The target was the homeodomain phBC6A51-type domain-containing protein from Lysinibacillus.

Target sequence: MIYEKRFYKAYLVPDTEKARLMRELKGHEAKVTTIILLAQNDGYLTQEQVAQLVGVTRMTLYRWRHYDYVYQYELERQYDLMSEHYSREFRRSSRRKLSAESIMSDYDNVMMMMGLT

Starting nanobody, numbered sequentially along the chain: QVQLQESGGGLVQAGESLRLSCAASGGTSSTFIMGWFRQAPGKEREFVASIIPSIGLTYAMDFVKGRFTISRDNSKNTLYLQMNSLKPEDTAVYYCAAMSEVGNMKTPSSYDYWGQGTQVTVSS

A model of the two together, with the target as the first chain:
Amino acid sequence: MIYEKRFYKAYLVPDTEKARLMRELKGHEAKVTTIILLAQNDGYLTQEQVAQLVGVTRMTLYRWRHYDYVYQYELERQYDLMSEHYSREFRRSSRRKLSAESIMSDYDNVMMMMGLT
Amino acid sequence: QVQLQESGGGLVQAGESLRLSCAASGGTSSTFIMGWFRQAPGKEREFVASIIPSIGLTYAMDFVKGRFTISRDNSKNTLYLQMNSLKPEDTAVYYCAAMSEVGNMKTPSSYDYWGQGTQVTVSS
């Protein structure tokens, strides 16, 4: 089976969870948007592209990921939710298109990008 | 080059609904983001909502959240804006736009292609 990079659109963050994120990040819309994008991203978007979508620099996004503890906590939380979704999609997708190695590699890359080393 | 043509505008009363369409043609496979903007008389063009068609990710401004829904029919290369519970403040020319290279999805200058616009007028 040939691996295809993808964005996990089948799991969309509910509006109630988006509202909770907005409260926890003190109304910082760009931070909330990048958390959602990063949690759903399986190598489809680069860090530069994620930053460009919300109108910030790659360095600003780097600083959020590495030095903003609330951002890190909320991103990790969203990734944990997506990790359960990846497990369901992995079982379905491994019968069709995706390899287990590609999914786990992208998961490890996202954890490293969140600065959780 | 991508060509965009809006339709479905008109005059409606407050509380009514309207569905705008944007037909896309001419190399649409290179389009990364599609969106809707609006411009009221004497005001700057304002972002309303966008979609990344390849993954179906949508984003909409709070002032329309719960009332407007952006969607796309990939088989027809058509972008839609369903507008419910319309208010006089929604009166504007509505524009369909497309972005071929990633940029800020709220910023008009990030969009390479624009439709001619369709007038929406909401009377009280």

All structures were modeled, and the effects on binding are estimates that no experiment has tested.

## Candidate 1: Phe32Val + Asn104Ser

With Phe32Val in the binder's CDR1 and Asn104Ser in CDR3, predicted binding weakened. Both side chains became smaller, but neither this candidate nor the starting design had a reliable placement on the target, so no contact explained the decline. The starting design remained the reference.

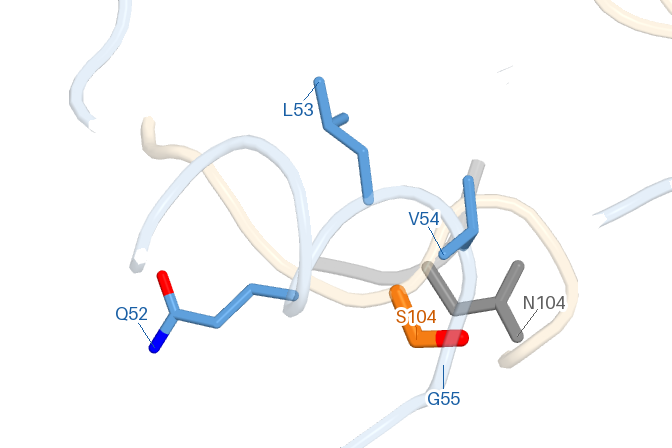
Asn104Ser near target Gln52, Leu53, Val54 and Gly55, with the old side chain gray, the new one orange and target residues blue. Here and below, any dashes link polar atoms that lie close in one sampled model; the discussion ignores those that don't recur across predictions.

## Candidate 2: Gly56Trp + Met105Val

The computed affinity conferred by Gly56Trp in CDR2 and Met105Val in CDR3 trailed that of the reference. A bulky ring replaced a flexible glycine and a short, branched side chain replaced methionine, but the pose stayed too uncertain to interpret.

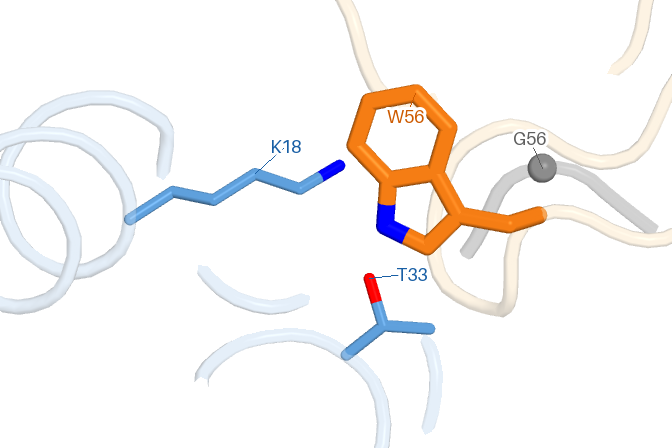
Gly56Trp with target Lys18 and Thr33, the old binder laid onto the new pose.

## Candidate 3: Ile33Tyr + Asn104Gly

The Ile33Tyr + Asn104Gly mutant was expected to bind less avidly than the reference. It added an aromatic ring to CDR1 and removed an amide from CDR3, without yielding a dependable model of the interface.

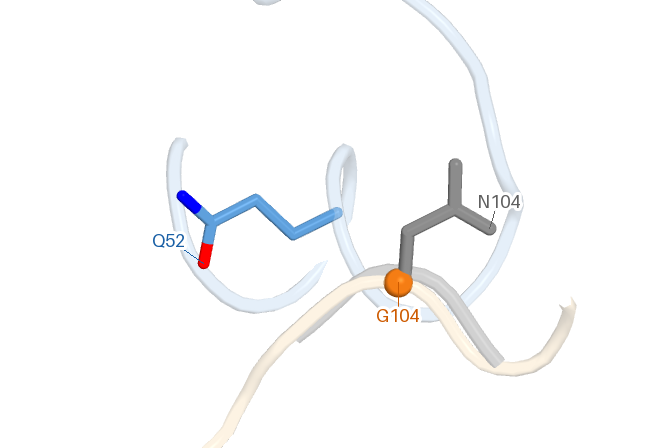
Asn104Gly with target Gln52, the old binder laid onto the new pose.

## Candidate 4: Phe32Leu + Val102Ala

Assessed with Phe32Leu + Val102Ala, the binder underperformed the reference in predicted binding. CDR1 and CDR3 each gave up hydrophobic bulk, though with the binding mode unresolved, no particular contact could be blamed.

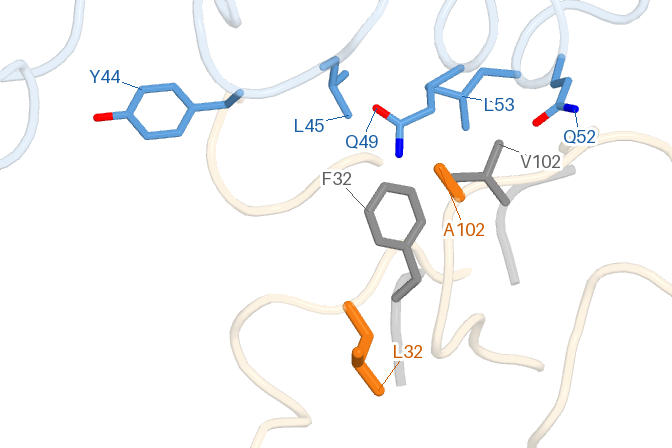
Val102Ala and Phe32Leu with target Tyr44, Leu45, Gln49, Gln52 and Leu53.

## Candidate 5: Ile55His + Met105Val

With Ile55His + Met105Val, modeled binding weakened. CDR2 acquired a polar ring in place of an aliphatic side chain, and CDR3 again lost its methionine. The uncertain pose left the cause open.

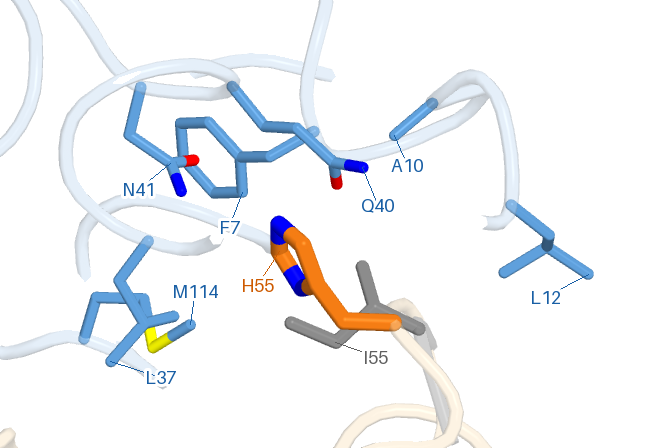
Ile55His with target residues including Leu37, Gln40 and Asn41, the old binder laid onto the new pose.

## Candidate 6: Phe32Asp + Gly103Tyr

The predicted affinity conferred by Phe32Asp + Gly103Tyr fell below that of the reference. A charge entered CDR1 and a large ring replaced a glycine in CDR3, but no trustworthy contacts emerged.

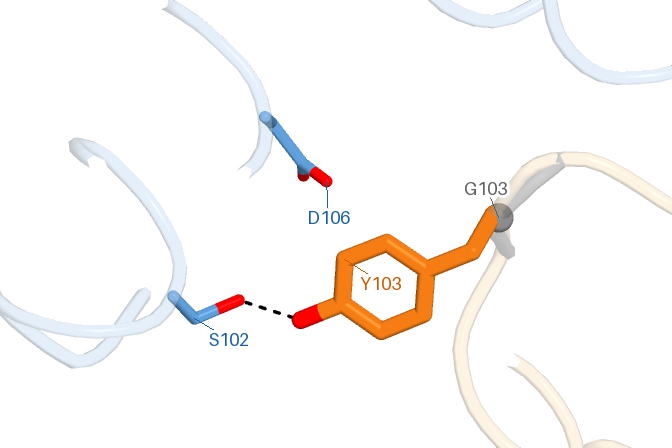
Gly103Tyr with target Ser102 and Asp106, the old binder laid onto the new pose.

## Candidate 7: Met99Arg + Ser100Ala

The Met99Arg + Ser100Ala mutant was predicted to bind less tightly than the reference. These neighboring substitutions added a positive charge and removed a hydroxyl at the start of CDR3, and the binder's placement remained ambiguous.

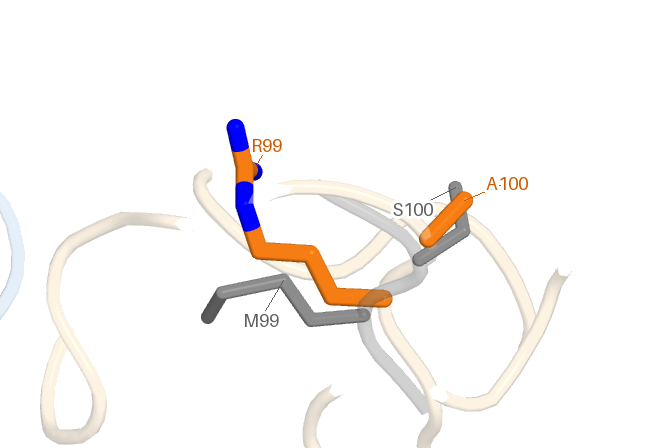
Ser100Ala and Met99Arg, with no target residue close enough to be drawn.

## Candidate 8: Phe32Tyr + Asn104Leu

Carrying Phe32Tyr + Asn104Leu, the binder fared worse than the reference in the calculations. The CDR1 ring gained a hydroxyl and the CDR3 amide became hydrophobic, again without a credible pose. Like the earlier pairs, this one was dropped.

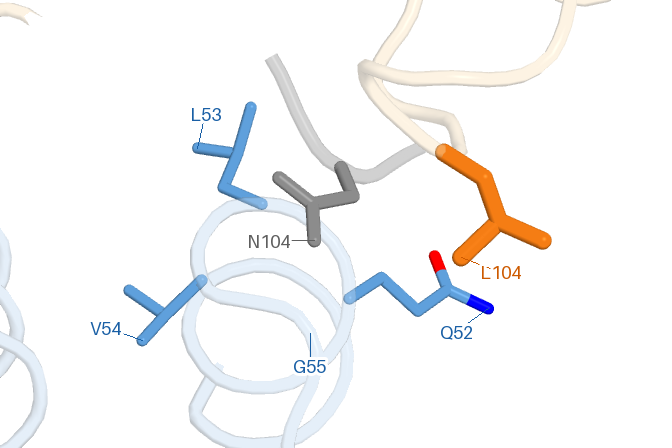
Asn104Leu with target Gln52, Leu53, Val54 and Gly55.

## Candidate 9: Ile33Val

With Ile33Val alone, predicted binding improved. Removing one methylene group from CDR1 gave a design with a credible pose, in which Val33 only grazed target Leu53. Elsewhere, binder Leu57 lay against target Thr33, Ile36 and Leu37, while binder Met105 engaged target Leu53.

Valine's own faint contact hardly explained the gain. The smaller side chain may instead have helped neighboring loops settle against the target. This candidate became the reference.

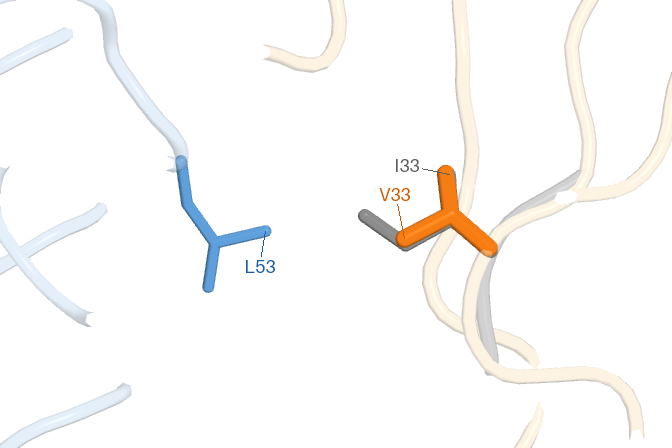
Ile33Val with target Leu53, the old binder laid onto the new pose.

## Candidate 10: Leu57Val

The computed affinity conferred by Leu57Val in CDR2 roughly equaled that of the reference. Leucine had reached Thr33, Ile36 and Leu37 on a target helix, whereas the shorter valine retained only Ile36. The pose shifted, however, and binder Val102 picked up packing against target Gln52, which may have offset the loss. The reference kept Leu57.

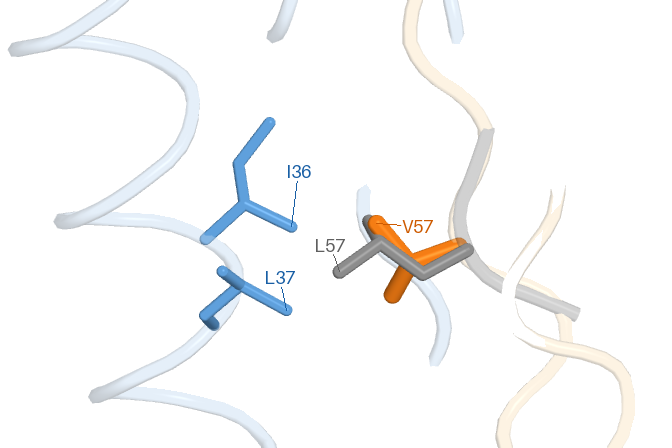
Leu57Val with target Ile36 and Leu37, the old binder laid onto the new pose.

## Candidate 11: Met105Phe

The Met105Phe mutant was expected to bind less avidly than the reference. In CDR3, Met105 had packed against target Leu53 and shared a backbone-to-backbone hydrogen bond with it. With phenylalanine, the pose became unreliable. A rigid ring may have been unable to fit where a flexible chain lay while the two backbones stayed close. Met105 was retained.

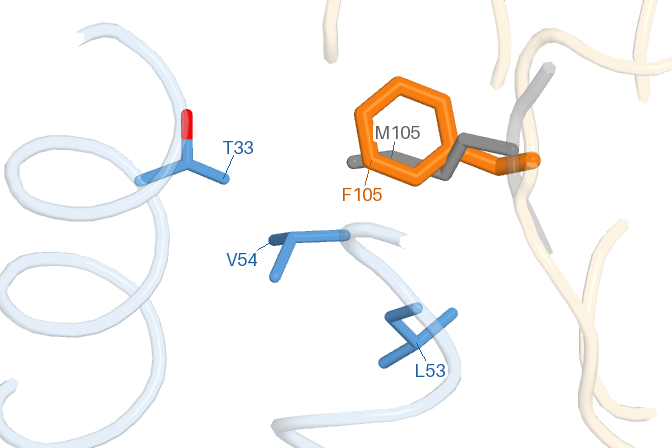
Met105Phe with target Thr33, Leu53 and Val54.

## Candidate 12: Phe32Ile + Ser54Gln

Assessed with Phe32Ile in CDR1 and Ser54Gln in CDR2, the binder far outperformed the reference in predicted binding. Phe32 had rested on target Leu45 and Leu53, whereas Ile32 met target Tyr44. Ser54 had merely brushed target Phe7, Ala10 and Leu12, but the longer Gln54 packed against Phe7 and Tyr44. Binder Ile52 also reached Phe7, while the backbone of binder Gly56 lost a hydrogen bond to target Lys18.

Aromatic rings offer broad surfaces to both aliphatic chains and amides, so the new packing plausibly outweighed the lost bond. Neither substitution could be credited alone, and both entered the reference.

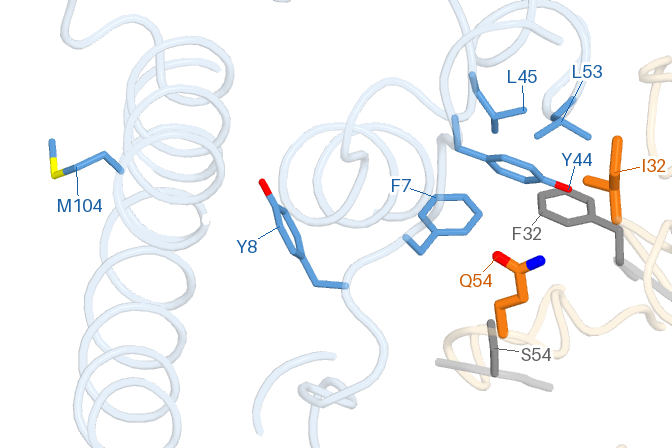
Ser54Gln and Phe32Ile with target residues including Phe7, Tyr44, Leu45 and Leu53.

## Candidate 13: Gly56Leu + Leu57Arg

With Gly56Leu + Leu57Arg in CDR2, modeled binding weakened sharply. Gly56 had made only glancing contact with target Leu12, and Leu57 had covered target Ile36 and Leu37. The candidate had no dependable pose. Arginine would have brought a charge to a hydrophobic patch, a likely penalty, although the added bulk at position 56 could also have contributed. The pair was discarded.

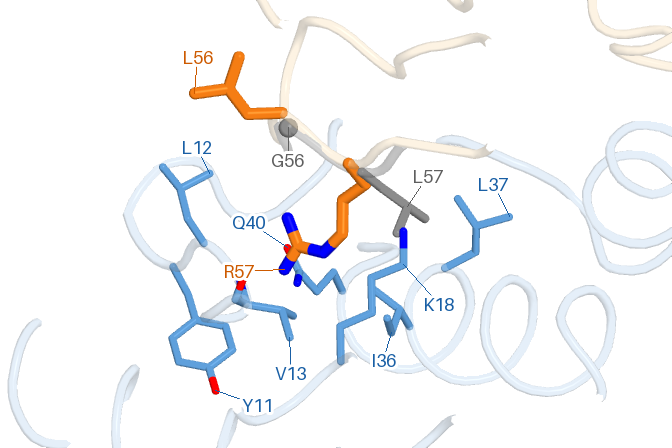
Leu57Arg and Gly56Leu with target residues including Leu12, Ile36 and Leu37, the variant laid onto the earlier design's pose.

## Candidate 14: Gly56Asp + Leu57Val

The predicted affinity conferred by Gly56Asp + Leu57Val greatly exceeded that of the reference. Where glycine had skimmed target Leu12, Asp56 packed against it and formed a backbone hydrogen bond to target Gln40. Val57 kept leucine's contacts with target Ile36 and Leu37 and added Gln40. Binder Ile55 gained its own backbone hydrogen bond to Gln40, along with packing against target Asn41 and Tyr44. In exchange, binder Ile52 left target Phe7 and Leu37, and binder Gln54 left Phe7.

CDR2 appeared to have reseated around Gln40, whose amide can both donate and accept hydrogen bonds. Leu57Val had been neutral in an earlier background, which hinted at a role for Asp56 or the combination without isolating either. Both were carried into the new reference.

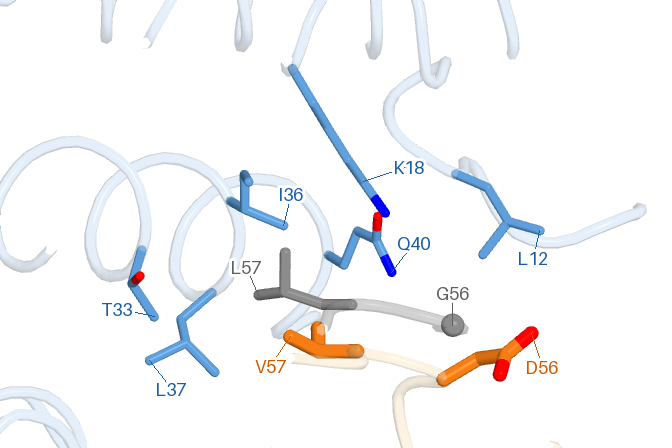
Leu57Val and Gly56Asp with target Leu12, Lys18, Thr33, Ile36, Leu37 and Gln40.

## Candidate 15: Asp56Met + Val57Met

The Asp56Met + Val57Met mutant was predicted to bind far less avidly than the reference. Met56 still lay against target Leu12, but its backbone bonded to target Lys18 instead of Gln40. Met57 touched target Thr33 and Ile36, giving up valine's contacts with Leu37 and Gln40. The longer side chains seemed to displace CDR2 from Gln40, suggesting that hydrophobicity alone did not suffice here. The reference stood.

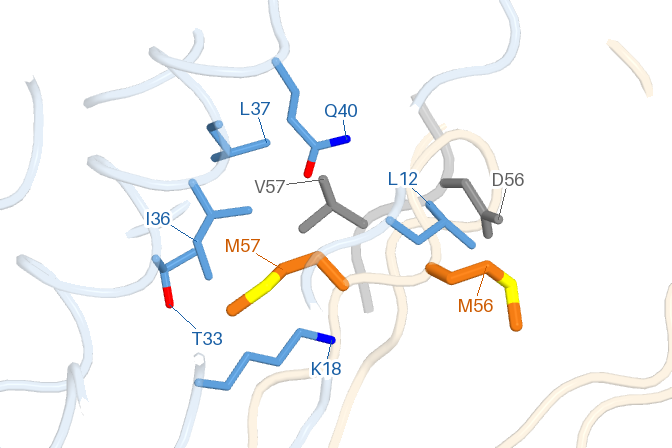
Val57Met and Asp56Met with target Leu12, Lys18, Thr33, Ile36, Leu37 and Gln40.

## Candidate 16: Val102Gln

Bearing Val102Gln in CDR3, the binder fell far short of the reference in computed binding. Val102 had nestled against Gln49, Gln52 and Leu53 on a target helix, and with glutamine the model no longer placed the binder reliably. Despite its polar neighbors, this site apparently suited a compact hydrophobic group, which could lie against the leucine and the methylenes of the glutamines. Val102 stayed.

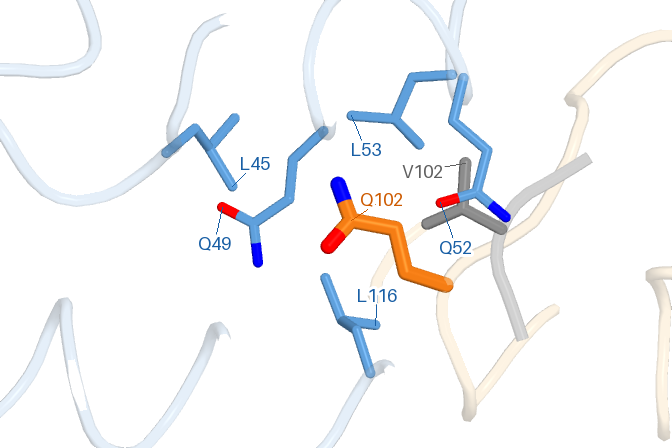
Val102Gln with target Leu45, Gln49, Gln52, Leu53 and Leu116.

## Candidate 17: Gln54Ser + Lys106Arg

With Gln54Ser in CDR2 and Lys106Arg in CDR3, predicted binding weakened. Ser54 touched target Tyr44 as glutamine had, and even added a hydrogen bond to it. Arg106 preserved lysine's salt bridge with target Glu29. These contacts did not account for the decline, which could not be assigned to either substitution. Neither was adopted.

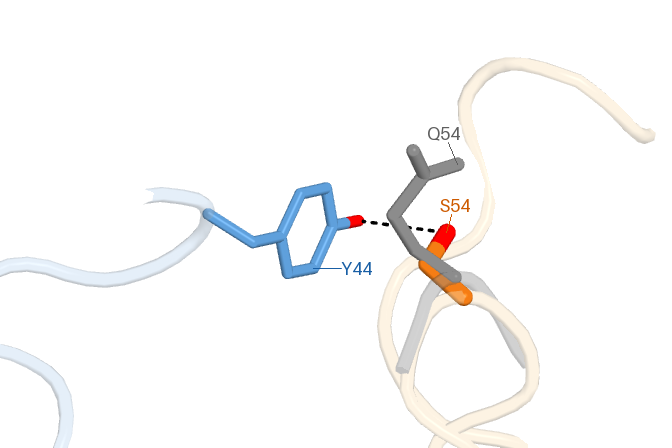
Gln54Ser with target Tyr44.

## Candidate 18: Val57Ile + Val102Thr

The computed affinity conferred by Val57Ile + Val102Thr trailed that of the reference by a wide margin. Ile57 kept valine's contacts with target Ile36, Leu37 and Gln40. Thr102 likewise kept target Gln49, Gln52 and Leu53, and added a hydrogen bond to Gln49.

No partner was lost at either position, so the explanation remained tentative. Partly burying a hydroxyl may have cost more than the new bond repaid, consistent with the result for Val102Gln, or isoleucine may have crowded the CDR2 site. The reference was unchanged.

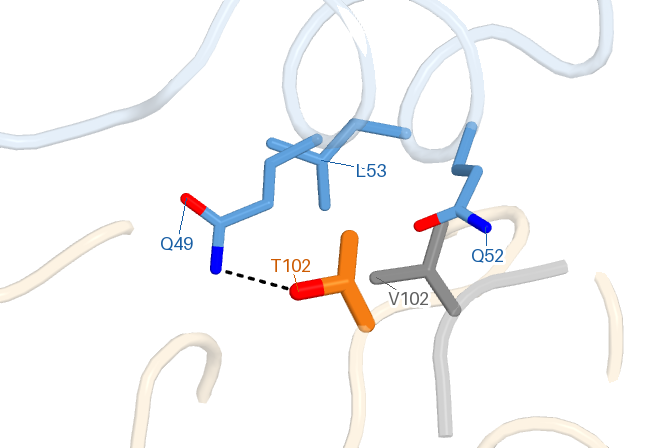
Val102Thr with target Gln49, Gln52 and Leu53.

## The resulting design

Candidate 14 was the best overall, combining Phe32Ile + Ile33Val + Ser54Gln + Gly56Asp + Leu57Val. It had a confidently modeled interface and was predicted to bind far better than the starting design.

Final sequence: QVQLQESGGGLVQAGESLRLSCAASGGTSSTIVMGWFRQAPGKEREFVASIIPQIDVTYAMDFVKGRFTISRDNSKNTLYLQMNSLKPEDTAVYYCAAMSEVGNMKTPSSYDYWGQGTQVTVSS

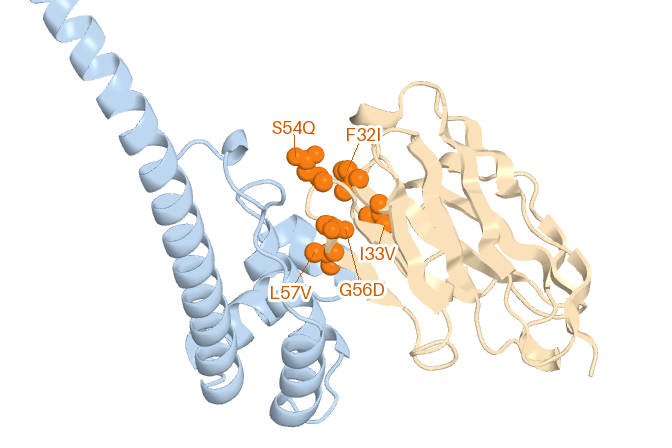
The whole final complex, with the target pale blue, the binder pale orange and the side chains that differ from the start as orange spheres.

## What the predictions favored

In CDR2, the predictions favored a close fit around target Gln40, which formed hydrogen bonds with the backbones of binder Ile55 and Asp56. Compact, hydrophobic Val57 covered target Ile36 and Leu37, and Asp56 rested on target Leu12. Gln54 and aliphatic Ile55 packed against target Tyr44. In CDR1, the small Val33 was favored over isoleucine, probably for indirect reasons, while Ile32 was supported only as part of a pair.

In CDR3, the models favored small, nonpolar Val102 against target Gln49, Gln52 and Leu53, and flexible Met105 against Leu53. Binder Asn104 and Met105 paired their backbones with target Gln52 and Leu53, respectively. Target Glu29 made a salt bridge with binder Lys106 and a hydrogen bond with binder Tyr59. The like charge of framework Asp62 lay close to Glu29, a possible liability that no candidate tested.

The predictions argued against polar side chains at binder position 102, an aromatic ring at 105, and pairs of long side chains at 56 and 57. An added side-chain hydrogen bond did not guarantee better predicted binding, and the preferred design combined snug packing with hydrogen bonds made largely through the backbone.